# Substitutions in a minibinder against a Kocuria DUF4913 protein

The target was a DUF4913 domain-containing protein from Kocuria.

Target sequence: MSDRETDQFRAPDNHPGQDEDEVWTSLVSWVETLIAGVESFDHEGNMHWCPQWWAHPEAVERFRGMHQQYLASAPNKDQPYGLFSSWWTDHFDRHAAVLFAQRGPFGECRDGHVEKPRLSTVSPPAGWST

Starting binder: SREERERERMNRRIAFEIAWAVYEKGEPFSEALEILDAYKEEEGLSEEDYEAILREMERIWELLLRRAQ

Here is the predicted structure of the unmutated complex.
């Protein structure tokens, strides 16, 4: 393991000064506001949601990616437009199609959180590669 | 109508974008109004769309304030 790769993982270059607790708290607040402020729950089966979304690893990682891309696109008085349409169509709508689907992570959570079984893996035997 | 529902959805998304950006920075709601005013000028929003987005921004801002309590 090289010192160069270890040094590259020591400091987050994109968000200096933010700690993990602040990032998590911001993500949670952002998700809660997004769901409450923008989306409607469709009880006829087109949209599945779990109030304990944070207990689903796939949802957490998808929301992390969405949130980070969203922060890069935030409006201000100089750029109050434009970038947000592509964020919704290219990020949110695509992730939501997976997350809210019947076969997505929330599909069994109608009567409360249900943790899905984790997939297992088996390592390749020695010498498998060719 | 489908067109009206999509317009309302778009207006909620715009309101969320502005409200969240301002709230996360710890800035007052007046900064969100300044951004909405600039957006209206740049995009040529009708008064109807402006007022709809403003109402949604106020609703989302209230949600944010309640969650902070």

All structures, along with every gain, loss or neutral effect reported here, were computed rather than measured.

## 1. F16I and E17I

Computationally, the binder carrying F16I and E17I bound comparably to the starting design, which remained the parent sequence. In that design's first helix, F16 lay against target W30, T33, L34, V38, Y70 and W88, while E17 touched Y70, F84 and W88. The variant could not be placed reliably, so its contacts could not explain the tie.

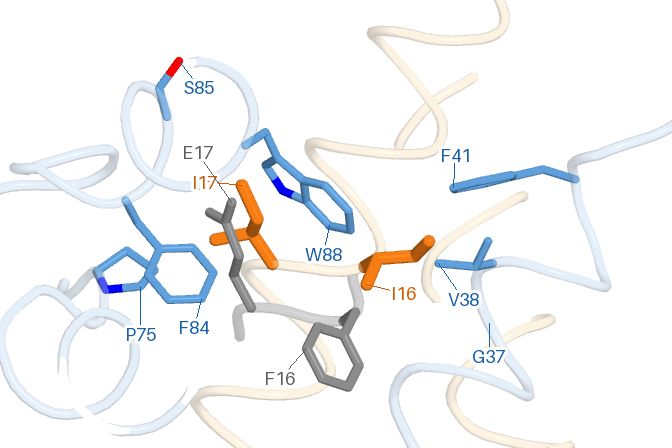
F16I and E17I near target V38, F84 and W88, with old side chains in gray, new ones in orange and target residues in blue. The close-ups each come from a single predicted structure, whose polar contacts are dashed; only those that persist from model to model count as bonds in the text.

## 2. W20Y, Y39F and L64I

In the W20Y/Y39F/L64I variant, predicted recognition of the target improved, and all three substitutions were carried forward. Y20 kept tryptophan's contacts with target S29, W30 and Y70, reached T33, and added hydrogen bonds to S29 and the W30 backbone. F39 still met target P80 and Y81, and I64 still met T33. Tyrosine's hydroxyl plausibly helped, although no substitution was tested alone.

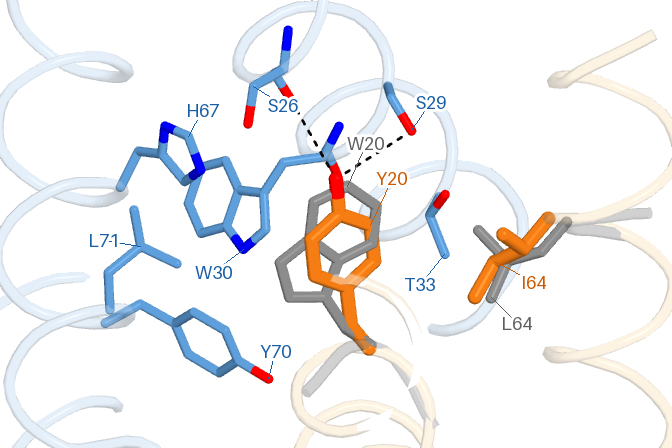
W20Y and L64I beside target S29, W30, T33 and Y70.

## 3. Y20K

According to the structural model, Y20K decreased binding and was dropped. No dependable pose emerged. A flexible, charged lysine was probably a poor replacement for a ring lying against target W30 and Y70.

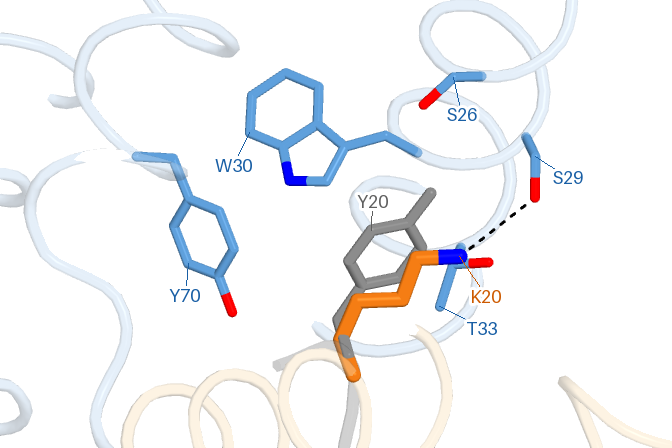
Y20K beside target S29, W30 and Y70.

## 4. Y20I

Predicted binding by the Y20I variant trailed that of the parent sequence, so Y20 stayed. The pose was again uncertain. Isoleucine is nonpolar but lacks tyrosine's ring and hydroxyl, suggesting that hydrophobicity alone was insufficient here.

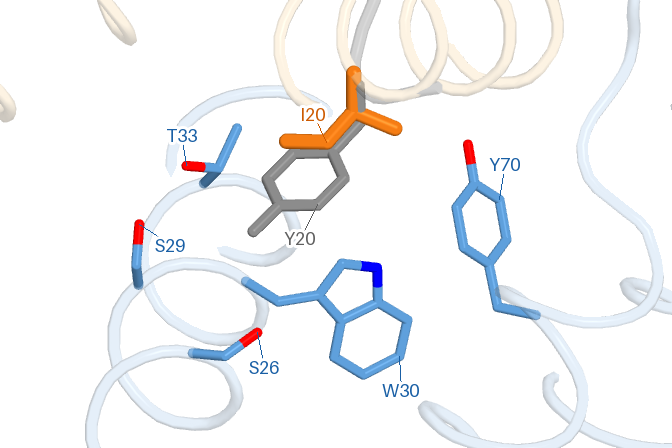
Y20I near target W30, T33 and Y70.

## 5. E24H and A38L

With E24H and A38L, expected affinity increased, and the variant became the parent sequence. H24 touched target L71, as glutamate had. In the second helix, L38 retained alanine's contact with target P80 and extended to K77. Fuller coverage of this loop may have helped, but the two effects were not separated.

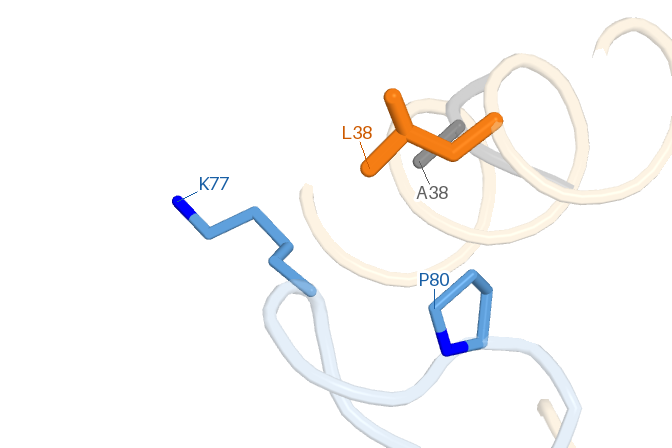
A38L beside target K77 and P80.

## 6. E17G

Computationally, the binder carrying E17G bound far more favorably than the parent sequence and replaced it. Glycine gave up glutamate's contacts with target P75 and F84 but kept the backbone hydrogen bond to Y70. Binder I14 and I18 newly reached target Y81 and P75, respectively, while binder R9 lost its salt bridge to D93. Removing a charged side chain from largely nonpolar surroundings probably let the helix settle closer.

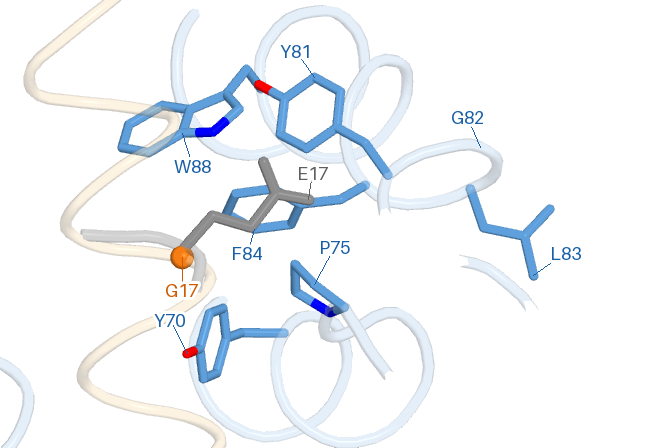
E17G among target Y70, P75, F84 and W88.

## 7. F16V and Y20S

In the F16V/Y20S variant, modelled recognition was far poorer, and neither substitution was kept. V16 touched only target G37, while S20 merely grazed T33 and Y70. Binder R12 and R59 also lost hydrogen bonds to the target backbone. Shrinking both rings likely left the hydrophobic surface around target W30 poorly covered.

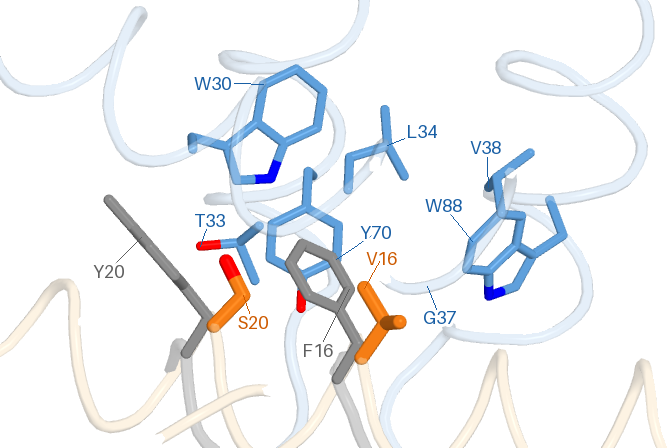
F16V and Y20S facing target W30, T33, G37 and Y70.

## 8. I18L

According to the structural model, I18L decreased binding, so isoleucine was retained. Both isomers contacted target P75, and binder A21 gained a contact there too. The contacts did not account for the decline.

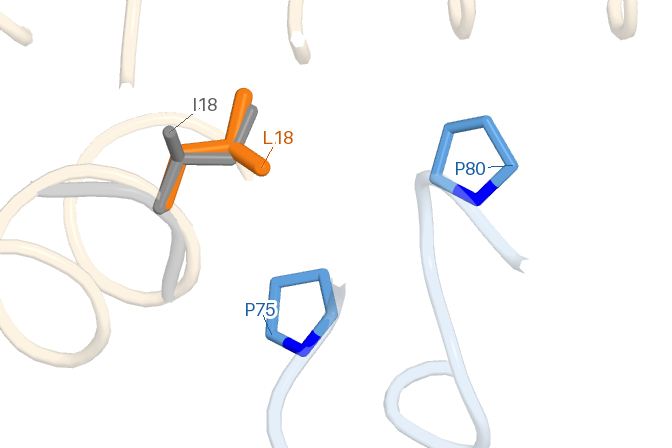
I18L near target P75 and P80.

## 9. F16D and E42F

Predicted binding by the F16D/E42F variant fell far behind that of the parent sequence, which was kept. The variant's placement was unreliable. E42 had only brushed target P80, whereas F16 had occupied a hydrophobic site where a carboxylate would be costly to bury. F16D was thus the likelier cause, though it was not isolated.

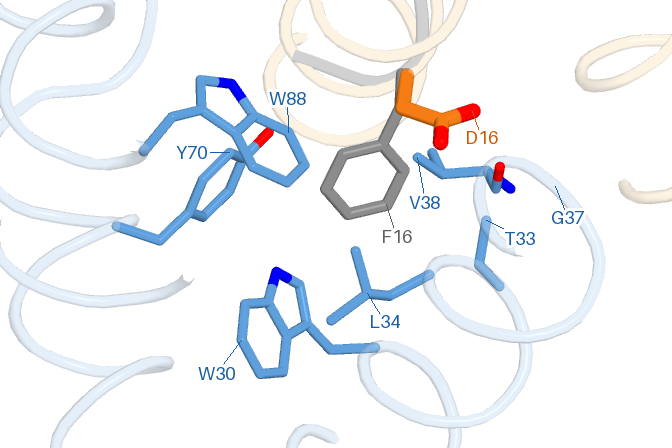
F16D near target W30, L34 and W88, with the variant overlaid on the parent sequence's pose.

## 10. I60R

With I60R, expected affinity dropped sharply, and the substitution was discarded. In the third helix, I60 had rested against target G37; arginine instead hydrogen-bonded to the T33 backbone. Binder F16 gained a backbone hydrogen bond to target Y70 but lost V38, and binder R12 and Y20 lost their hydrogen bonds to V38 and S29. The long, charged side chain apparently disturbed the neighboring helix's fit.

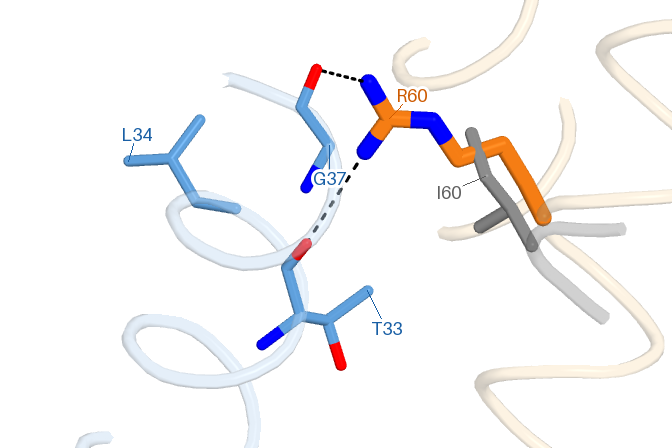
I60R beside target T33, L34 and G37.

## 11. E31T and L63M

Computationally, the binder carrying E31T and L63M bound comparably to the parent sequence, which stayed in place. T31 lost glutamate's salt bridge and scarcely reached target K77, while M63 kept leucine's contact with target A36 and added G37. Either both changes mattered little or they offset each other.

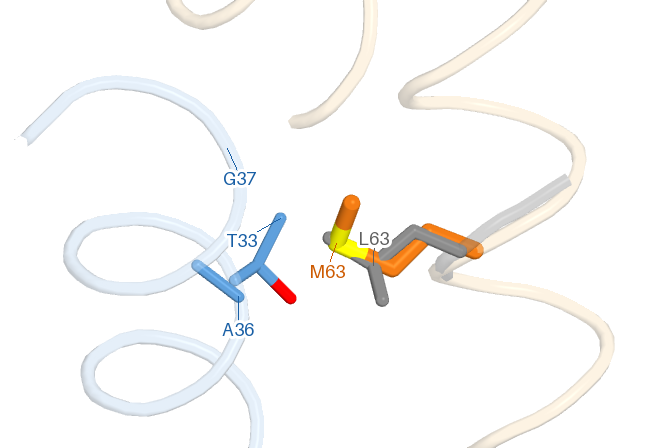
L63M beside target A36 and G37.

## 12. R5Q, F16Y and E34N

In the R5Q/F16Y/E34N variant, predicted recognition was much poorer, and all three were rejected. Binder position 5 had no stable contact before or after, and N34 lost glutamate's salt bridge to target K77. Y16 formed hydrogen bonds with target W30, T33, L34 and Y70 but lost W88, while binder Y20 lost S29. Accommodating the added hydroxyl may have distorted the fit, although the missing salt bridge could also have contributed.

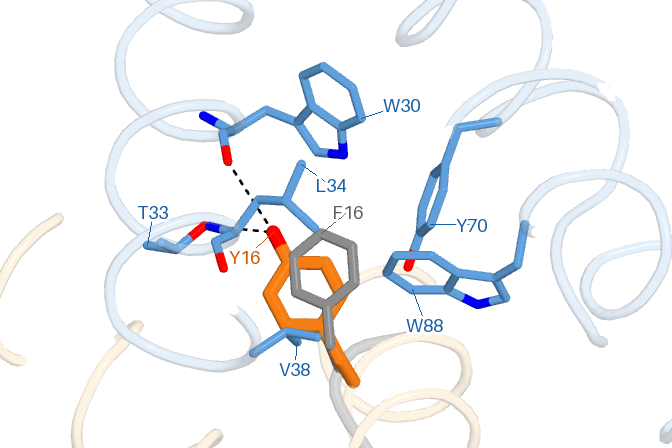
F16Y among target W30, T33, L34 and W88.

## 13. I60L

According to the structural model, I60L decreased binding and was not adopted. Leucine lost target G37 and made only a glancing contact with T33, and binder L63 lost A36. Together with I60R, this suggested that isoleucine's compact, beta-branched shape suited the surface at target G37.

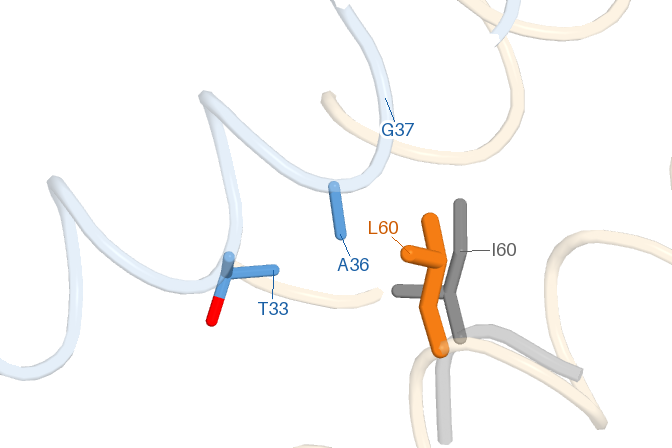
I60L near target T33, A36 and G37.

## 14. R12G and F16N

Modelled binding by the R12G/F16N variant lagged far behind, leaving the parent sequence unchanged. G12 lost arginine's contact and hydrogen bond with target V38. N16 hydrogen-bonded to target Y70 but kept none of phenylalanine's hydrophobic contacts. The new polar interactions apparently could not compensate for the combined losses.

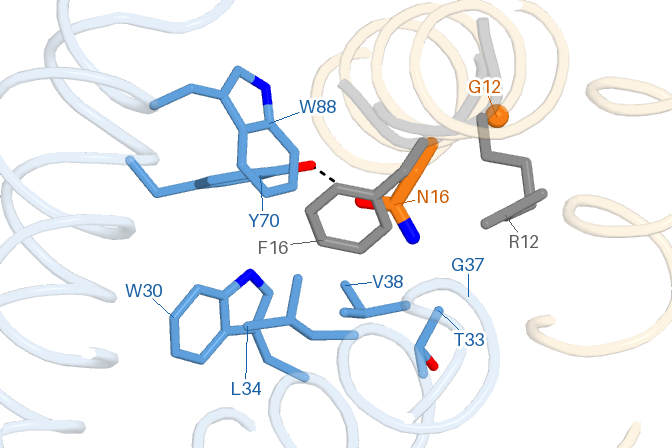
R12G and F16N near target W30, V38 and Y70.

## 15. R13H and L63N

With R13H and L63N, expected affinity fell steeply, and both were set aside. No trustworthy pose was obtained. R13 had lain against target W88 and formed a salt bridge with D93, which the shorter, mostly neutral histidine would struggle to reproduce. Asparagine was also a polar replacement for the leucine beside target A36, so either could have been responsible.

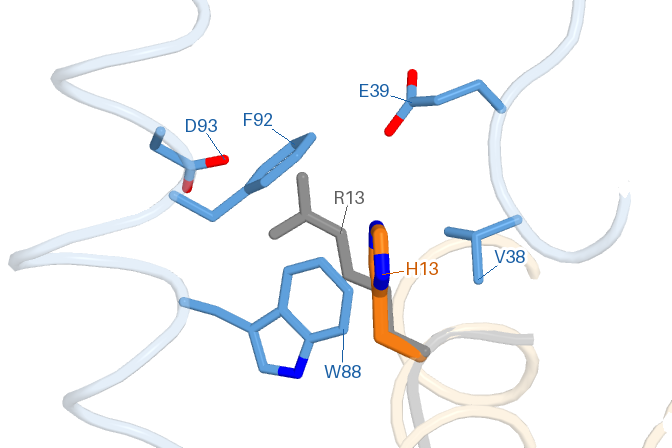
R13H near target W88 and D93, with the variant superimposed on the parent sequence's pose.

## 16. R12S and F16I

Computationally, the binder carrying R12S and F16I bound far less favorably and was not carried forward. S12 touched target F41 instead of V38, I16 met only G37 and W88, and binder Y20 lost S29. F16I had been part of a neutral pair in step 1, so its cost may have depended on the surrounding sequence, or the loss of R12 may have dominated.

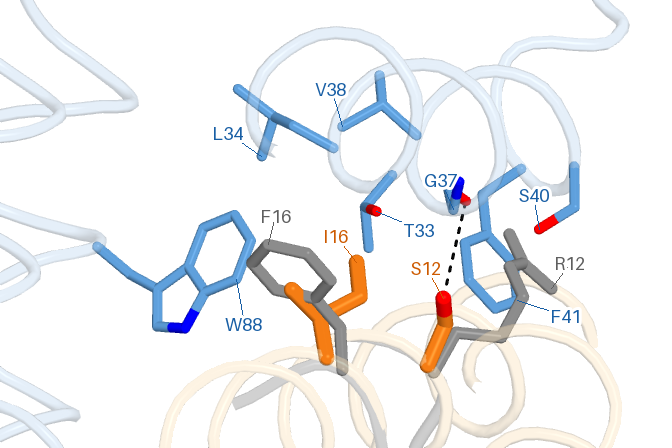
R12S and F16I near target G37, V38, F41 and W88.

## 17. I35Y

In the I35Y variant, predicted recognition improved, and the substitution was kept. Tyrosine retained target N76 and P80 and exchanged K77 for P75. Binder I18 shifted from target P75 to Y81, A21 gained P75, and E34 and L38 lost contact with K77. Aromatic rings often stack well against proline, which may explain the gain at this loop.

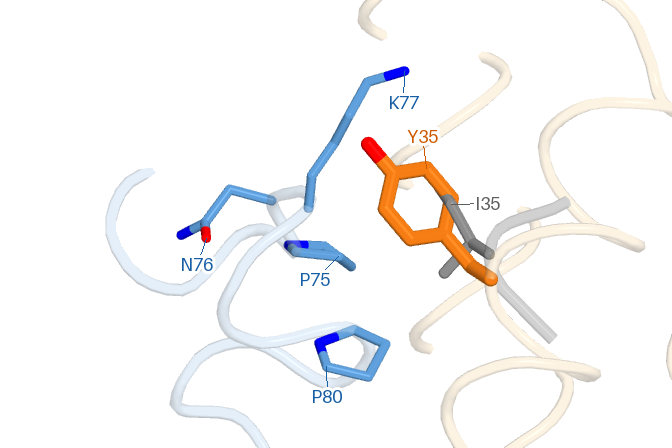
I35Y beside target P75, N76, K77 and P80.

## Final design and the target's preferences

The best design came from step 17 and carried E17G, W20Y, E24H, I35Y, A38L, Y39F and L64I. Its interface was modelled with confidence, and it was predicted to bind far better than the starting design.

Final binder: SREERERERMNRRIAFGIAYAVYHKGEPFSEALEYLDLFKEEEGLSEEDYEAILREMERIWELILRRAQ

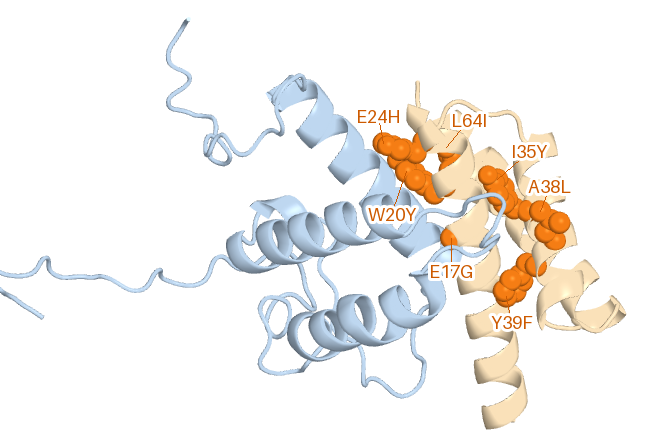
The final complex, with the target in pale blue, the binder in pale orange and side chains differing from the start as orange spheres.

The predictions favored an interface centered on the binder's first helix: F16 against the hydrophobic surface of target W30, L34, V38, Y70 and W88; tyrosine at 20 for its ring and its hydrogen bond to target S29; and glycine at 17, the largest gain from a single substitution. Isoleucine was preferred to leucine at 18. R12 and R13 supplied polar contacts to target V38 and D93, although neither was tested alone.

The best design covered the target's P75–Y81 loop with bulky side chains, Y35, L38 and F39, of which only Y35 was individually shown to help. Facing target G37, binder position 60 favored isoleucine over leucine or arginine.

The predictions argued against lysine or isoleucine at binder position 20 and against restoring glutamate at 17. Replacing F16 also appeared risky: it was always changed alongside other residues, but every such variant after step 1 fared far worse, even when it gained hydrogen bonds.